Researcher: The surface our minibinder covers is a patch of strands and neighbouring loops on a KOW domain-containing protein from Bacillaceae.

The target, possibly one domain of that protein: MGYGYGGSYSDYSYSNGCDCSTLFKHIARGEHVKVVLKGGGKIKGEFVDVRGNVVNLANVDCDDKCKKARIVTICCDDIAAVEV

The starting binder: SYENMPVSTLIDLRLLLNMYDDEADKNGEESADGRRARRILIEALIAKSRRVIRDGGISSDDLRSLIIIVRLVAYHFDNAELSRLVARLRRLA

Backbone model:
């Protein structure tokens, strides 16, 4: 996609295809998900919402250390896969 | 009045608190701005939850998001009123 103006643009905002509206299209808010990052990390949480190029999860680490009660924001471009 | 605040704005307020929470951990105490932001978020969640329980008028998606945020904040700050409101909101869902 692109754009073709040499100085300043909307600058080459571009999409590599799969975005969060697609990745989370059939996942209801409140569902527990595992987000697999392109770098290999994994994040488990409850799906809160998608806004633009980010997804918000409630980062509830409930294994042995269920102490963090934050919303974690993940850049959609960093996501490799989503498991429900 | 906070009772008409969009759920998306409540999510943004909780995200803002990440910065203040980190600052408080680093400094060993919550800043004045951090305390104010926490108070506003709790008051806004209480007001929004009560209006939703009273009047409805919320999408299923927004209700689910609201329940998550109220529960998360109730747990994070050990707030009894928000804990009671979670139970009431869940009955709507």
């Amino acid at each position: 996609m692109g754009y073709g103006y040499g100085g300043s643009y909307s600058d080459y905002s571009y999409s590599n295809g799969c975005d969060c509206s697609t990745l989370f299209k059939h996942i209801a808010r409140g569902e527990h998900v595992k987000v697999v990052l392109k770098g290999g990390g994994k994040i488990k949480g409850e799906f809160v919402d998608v806004r633009g190029n980010v997804v918000n999860l409630a980062n509830v680490d409930c294994d042995d250390k269920c102490k963090k009660a934050r919303i974690v924001t993940i850049c959609c471009d960093d996501i490799a896969a989503v498991e429900v | 009045s906070y009772e008409n605040m969009p759920v998306s704005t409540l999510i943004d307020l909780r995200l803002l608190l990440n910065m203040y929470d980190d600052e408080a951990d680093k400094n060993g105490e919550e800043s004045a701005d951090g305390r104010r932001a926490r108070r506003i978020l709790i008051e806004a969640l209480i007001a929004k939850s009560r209006r939703v329980i009273r009047d409805g008028g919320i999408s299923s998606d927004d209700l689910r998001s609201l329940i998550i945020i109220v529960r998360l904040v109730a747990y994070h700050f050990d707030n009894a009123e928000l804990s009671r409101l979670v139970a009431r909101l869940r009955r709507l869902a």

How do they meet?

Modeller: Binder helices 1 and 3 lay I11, L15, I68, I69 and L72 over a nonpolar patch that includes target V48, A58, A69 and I71. Around it, binder D12, D22 and D62 form salt bridges with target R51, R70 and R29, respectively. All structures and binding changes here are computed, not measured. Each design is compared with the template, the best binder so far.

Researcher: What does N18L+D61N do?

Modeller: It is expected to hurt badly. In the template, binder N18 touches target R70 and hydrogen-bonds to the target backbone at I71, while binder D61 meets target R29. Leucine's side chain cannot make that bond, and asparagine removes a charge beside an arginine. Either could matter, but the design has no reliable pose to inspect.

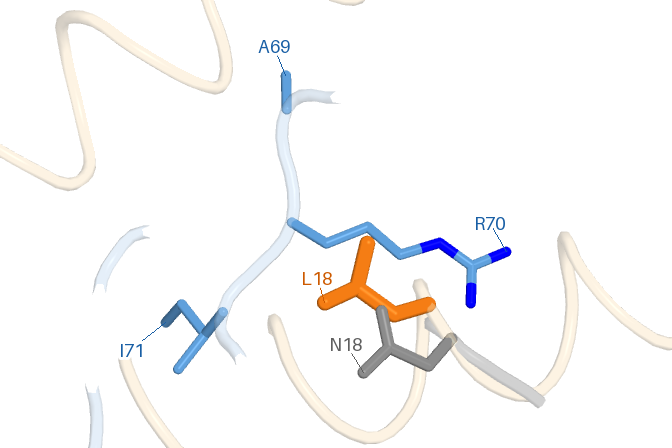
N18L overlaid on the template's pose, with the old side chain gray, the new one orange and target A69, R70 and I71 blue. Here and below, any dashes link polar atoms that lie close in one sampled model; some don't hold up in repeat predictions, and the text doesn't count them.

Researcher: And D12V+D22G?

Modeller: That is a far poorer predicted binder. The replacements remove the acids paired with target R51 and R70, and glycine may also loosen helix 1. Both explanations are inferences, since the binder's placement is uncertain.

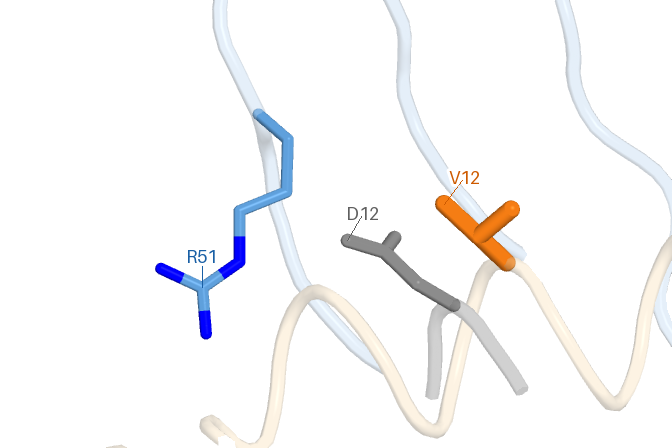
D12V beside target R51.

Researcher: How about S8L+R64L?

Modeller: The modelled interaction gets weaker. The leucines rest against target R51 and R29, as binder S8 and R64 do, so the contacts don't explain the decline.

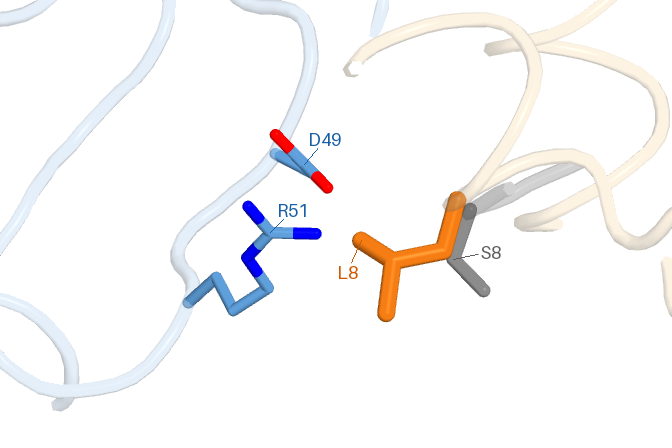
S8L near target D49 and R51.

Researcher: What happens with D12Q+S65W?

Modeller: It is expected to be a much weaker binder. Glutamine cannot keep the salt bridge to target R51. Binder S65 hydrogen-bonds to target R29 and the backbone of target V48, in a space that may be too tight for tryptophan. No dependable pose emerges to confirm that.

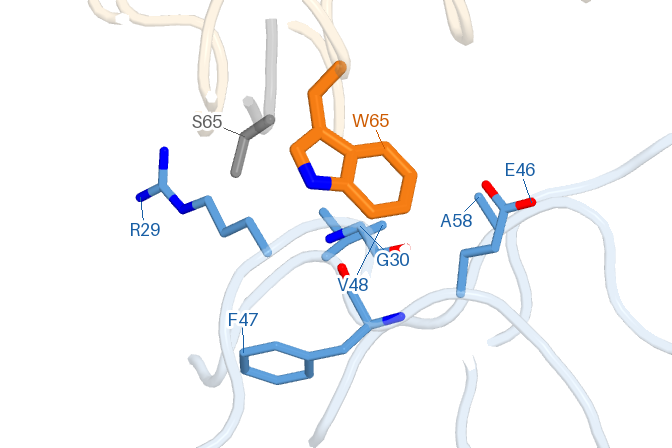
S65W among target R29, G30, F47 and V48.

Researcher: And I11L+R14Y?

Modeller: The modelled interaction gets much weaker. Tyrosine preserves arginine's backbone bond to target A69 and its contact with target I71. However, binder L11 only grazes target V48, where I11 sits firmly, and binder N18 loses its backbone bond. Altered side-chain shape may unsettle helix 1, though either replacement could be responsible.

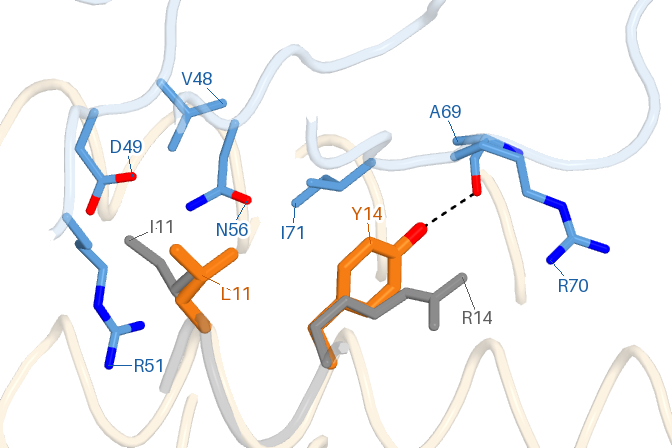
I11L+R14Y with target V48, A69, R70 and I71.

Researcher: What about S8D+L15E?

Modeller: This pair is expected to hurt greatly. Binder S8 and L15 touch target R51 and I71, but neither new acid finds a lasting partner. Binder I11 and D12 also lose their contacts, and binder R14 switches to target D49, suggesting that helix 1 shifts. A carboxylate may be unwelcome beside the target's nonpolar I71.

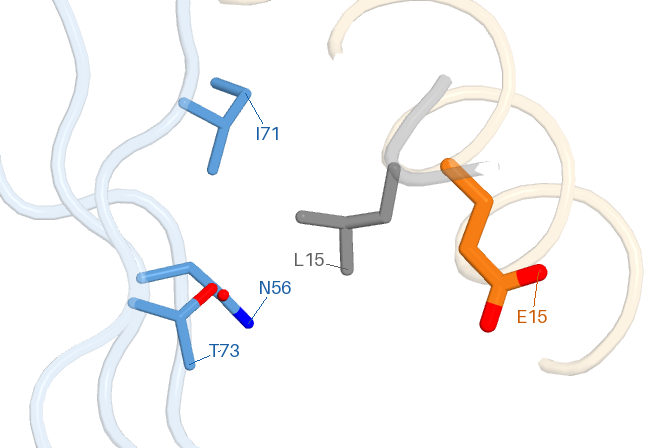
L15E near target N56, I71 and T73.

Researcher: How does L15A+I68V fare?

Modeller: It is a much poorer predicted binder. Both replacements trim nonpolar side chains, one facing target I71 and the other target G30 and V48. Lost packing is plausible, but the pose is unresolved and the two effects cannot be separated.

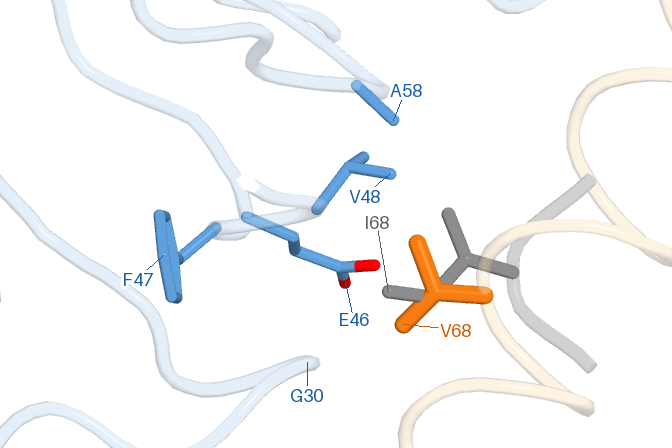
I68V near target G30, V48 and A58.

Researcher: And L15R+Y75R?

Modeller: It is a better predicted binder, and becomes the template. Binder R15 keeps leucine's contact with target I71 and adds packing and a hydrogen bond with target T73, despite the nearby positive charge of target R51. Its long stem may stand in for leucine while its tip reaches a polar partner. Binder position 75 only skims the target loop, at C66 and K67 before and D63 and C66 after. Neither replacement can take sole credit.

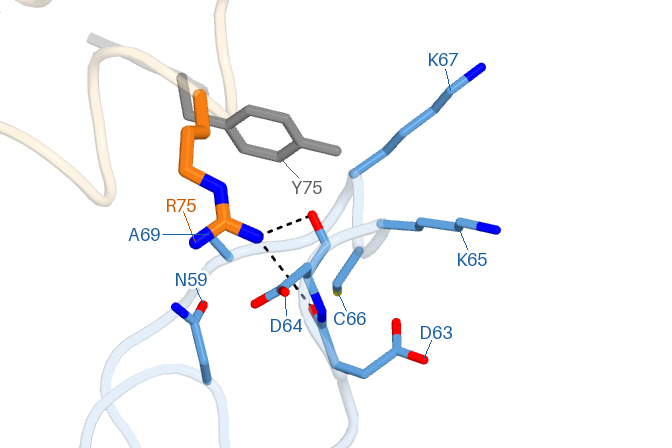
Y75R beside target D63, C66 and K67.

Researcher: What does D25G+L72Y do?

Modeller: The modelled interaction gets far weaker. Glycine gives up the salt bridge that binder D25 makes with target K68. Binder Y72 stays against target A58 and A69, trades target R70 for N59, and hydrogen-bonds to target E46. That new bond apparently cannot offset the lost bridge, a more flexible helix or the ring's bulk.

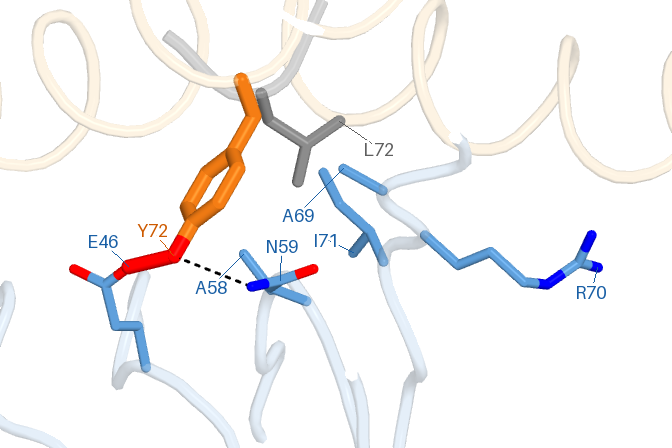
L72Y among target E46, A58, N59 and A69.

Researcher: How about I11M+I69M?

Modeller: It is expected to be a far weaker binder. Binder M11 reaches beyond target V48 to D49 and N56, and binder M69 retains target I71. Meanwhile, binder R15 loses target I71 and binder L72 loses target R70. Flexible methionines may fit this patch less well than branched isoleucines.

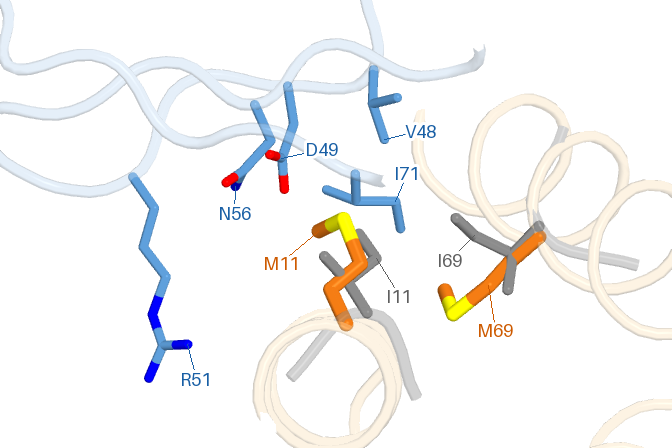
I11M+I69M with target V48, D49, N56 and I71.

Researcher: And I68V+H76Q?

Modeller: This pair is expected to help, and both replacements join the template. Binder V68 merely brushes target G30 and V48, which isoleucine contacts fully, while binder I69 moves from target I71 to V48. Binder Q76 keeps histidine's backbone bond to target A69 and contact with target K68, and now leans on target K67 instead of bonding to it. The helix may settle more comfortably, though the individual contributions are unclear. I68V also appears in the unsuccessful design with L15A, so its companions matter.

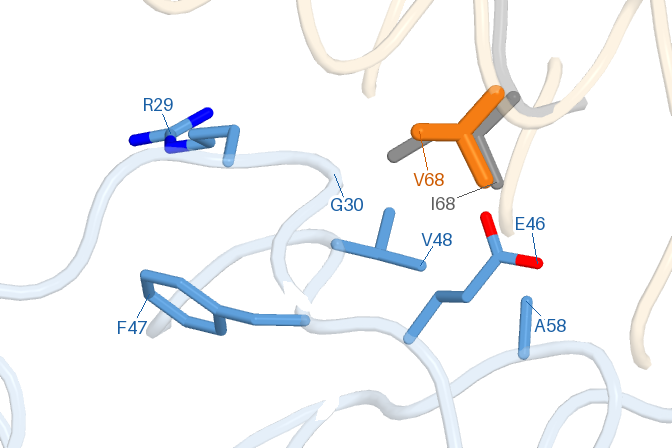
I68V near target G30, E46, V48 and A58.

Researcher: What happens with I11M+D21N?

Modeller: That is a far poorer predicted binder. Binder position 11 leaves target V48, and position 21 trades target K68 for R70 and a backbone bond to A69. Binder D12 loses its bridge to target R51 as binder R14 turns to target D49. Helix 1 appears to slip out of place.

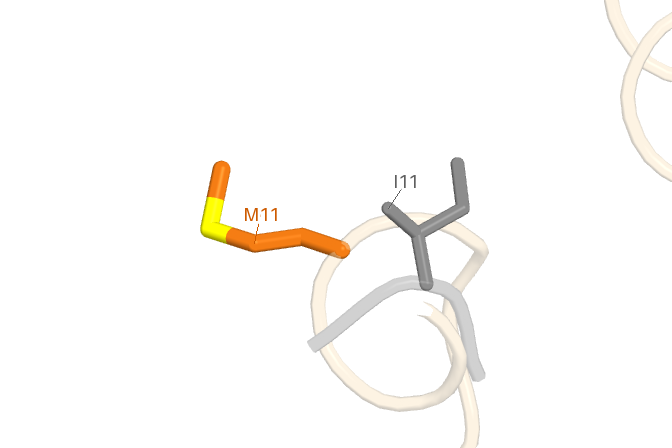
I11M with the old binder overlaid on the new pose and no target residue near enough to draw.

Researcher: And R15Y+S65L?

Modeller: These replacements are expected to hurt severely. Binder Y15 keeps target I71 and hydrogen-bonds to target D49 and N56. Binder L65 still touches target R29 and V48, but without serine's hydrogen bonds, and binder R14 loses its hold on target A69. Those losses may outweigh the new bonds.

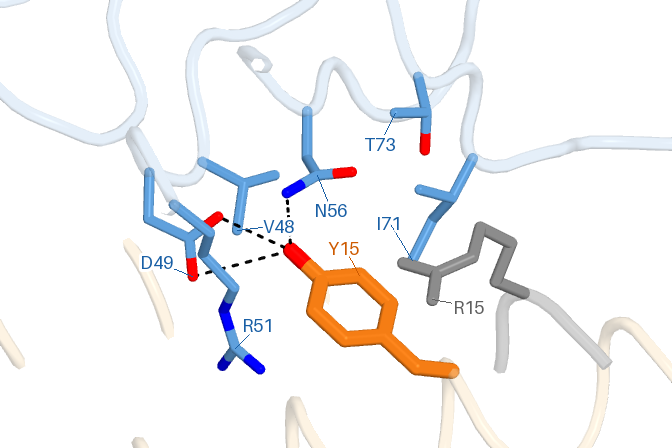
R15Y among target D49, R51, N56 and I71.

Researcher: What about I11M+K26A?

Modeller: The modelled interaction gets much weaker. Binder M11 spreads from target V48 onto D49, N56 and I71, while binder I69 loses target V48. Binder position 26 has no persistent target contact with either side chain. That casts suspicion on methionine, although K26A could act indirectly.

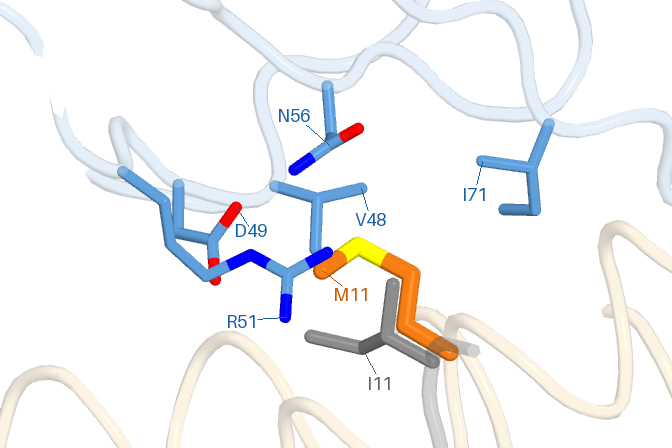
I11M with target V48, D49, N56 and I71.

Researcher: How does D21N+D78G fare?

Modeller: It is expected to be a weaker binder. Binder N21 again exchanges target K68 for A69 and R70, and glycine removes the bridge from binder loop residue D78 to target K67. Binder I11 and D12 lose their usual contacts too. Acids facing this lysine-rich loop may help keep the binder aligned.

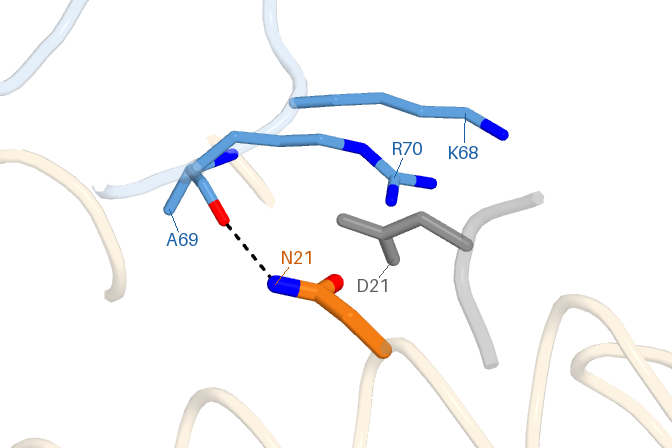
D21N beside target K68, A69 and R70.

Researcher: And I11M+G34A?

Modeller: It is a poorer predicted binder. Binder M11 adds target D49 and N56 to its V48 contact, while binder position 34, in helix 2, has no stable target contact before or after. The contacts offer no clear cause, but every design containing I11M falls behind its template.

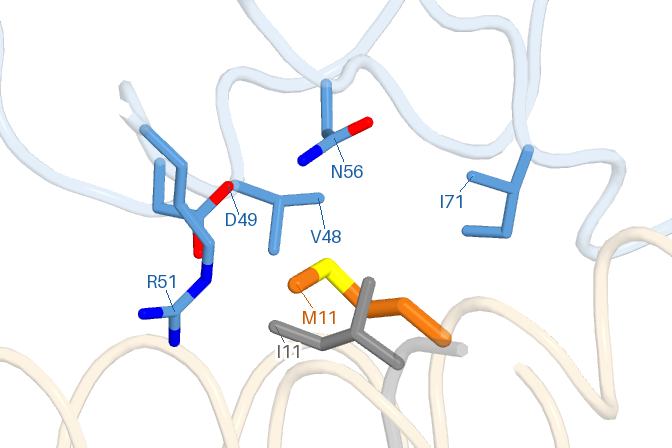
I11M near target V48, D49 and N56.

Researcher: What does R64K+Q76H do?

Modeller: The modelled interaction gets weaker. Binder K64 meets target R29 just as arginine does. Binder H76 touches target A69 but lacks glutamine's backbone bond there and its contacts with target K67 and K68. Binder R75 also loses a hydrogen bond to target N59, so a looser hold on that loop may contribute.

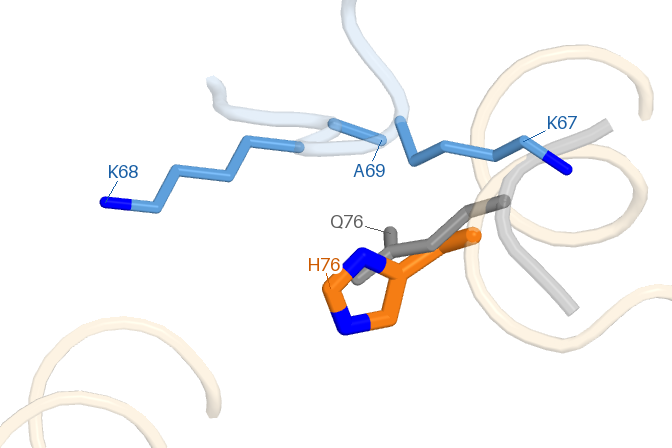
Q76H beside target K67, K68 and A69.

Researcher: How about R15A+Q76H?

Modeller: It is expected to hurt. Binder A15 still touches target I71, with a much smaller side chain. Here binder H76 bonds to the target backbone at K67 and A69, so histidine can engage the loop. Both Q76H designs lose binder D21's contact with target K68 and binder R75's bond to target N59. Glutamine may support those interactions, though neither design isolates it.

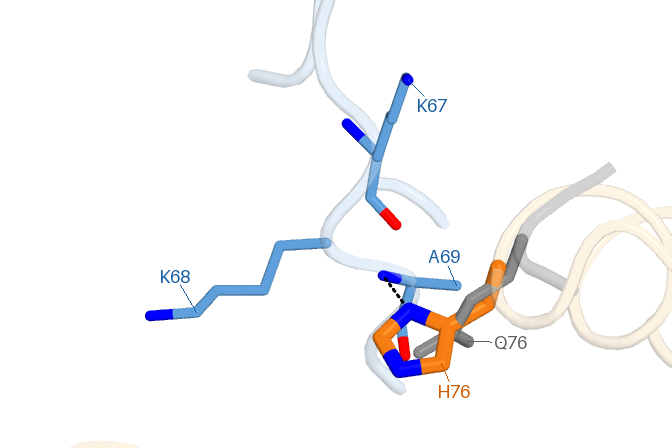
Q76H with target K67, K68 and A69.

Researcher: Which design is best overall?

Modeller: The one carrying L15R+Y75R+I68V+H76Q, a far better predicted binder than the start.

Its sequence: SYENMPVSTLIDLRRLLNMYDDEADKNGEESADGRRARRILIEALIAKSRRVIRDGGISSDDLRSLIVIVRLVARQFDNAELSRLVARLRRLA

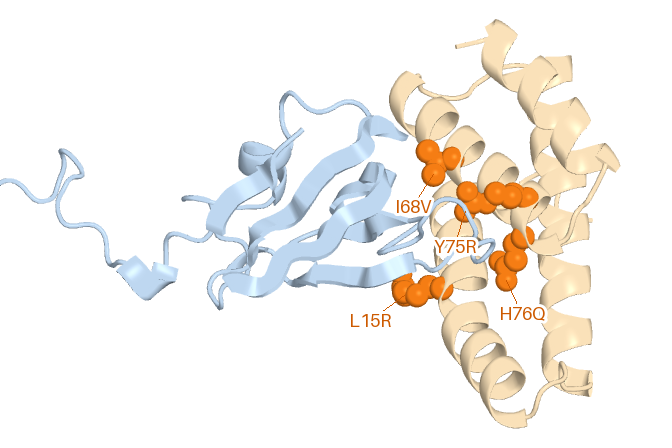
The final complex, with the target pale blue, the binder pale orange and side chains that differ from the start as orange spheres.

Researcher: What does this target want from a binder?

Modeller: The predictions favor compact aliphatic side chains over its nonpolar patch: binder I11 and I69 against target V48, binder L72 against target A58 and A69, and a small valine at binder position 68. Binder R15 offers a long stem to target I71.

They also favor hydrogen bonds to the target's backbone, from binder R14 and Q76 to A69, binder N18 to I71, and binder S65 to V48. Around the rim, binder D12, D22, D25, D62 and D78 complement the target's arginines and lysines, while binder R71 pairs with target E46 and binder R75 bonds to target N59.

The predictions argue against removing those acids or D21, putting methionine or leucine at binder position 11, placing an acid at 15, or enlarging 65 or 72. Because the replacements come in pairs, these preferences are inferences. Across the designs, extra contacts are not expected to pay when they displace the existing packing, backbone bonds and salt bridges.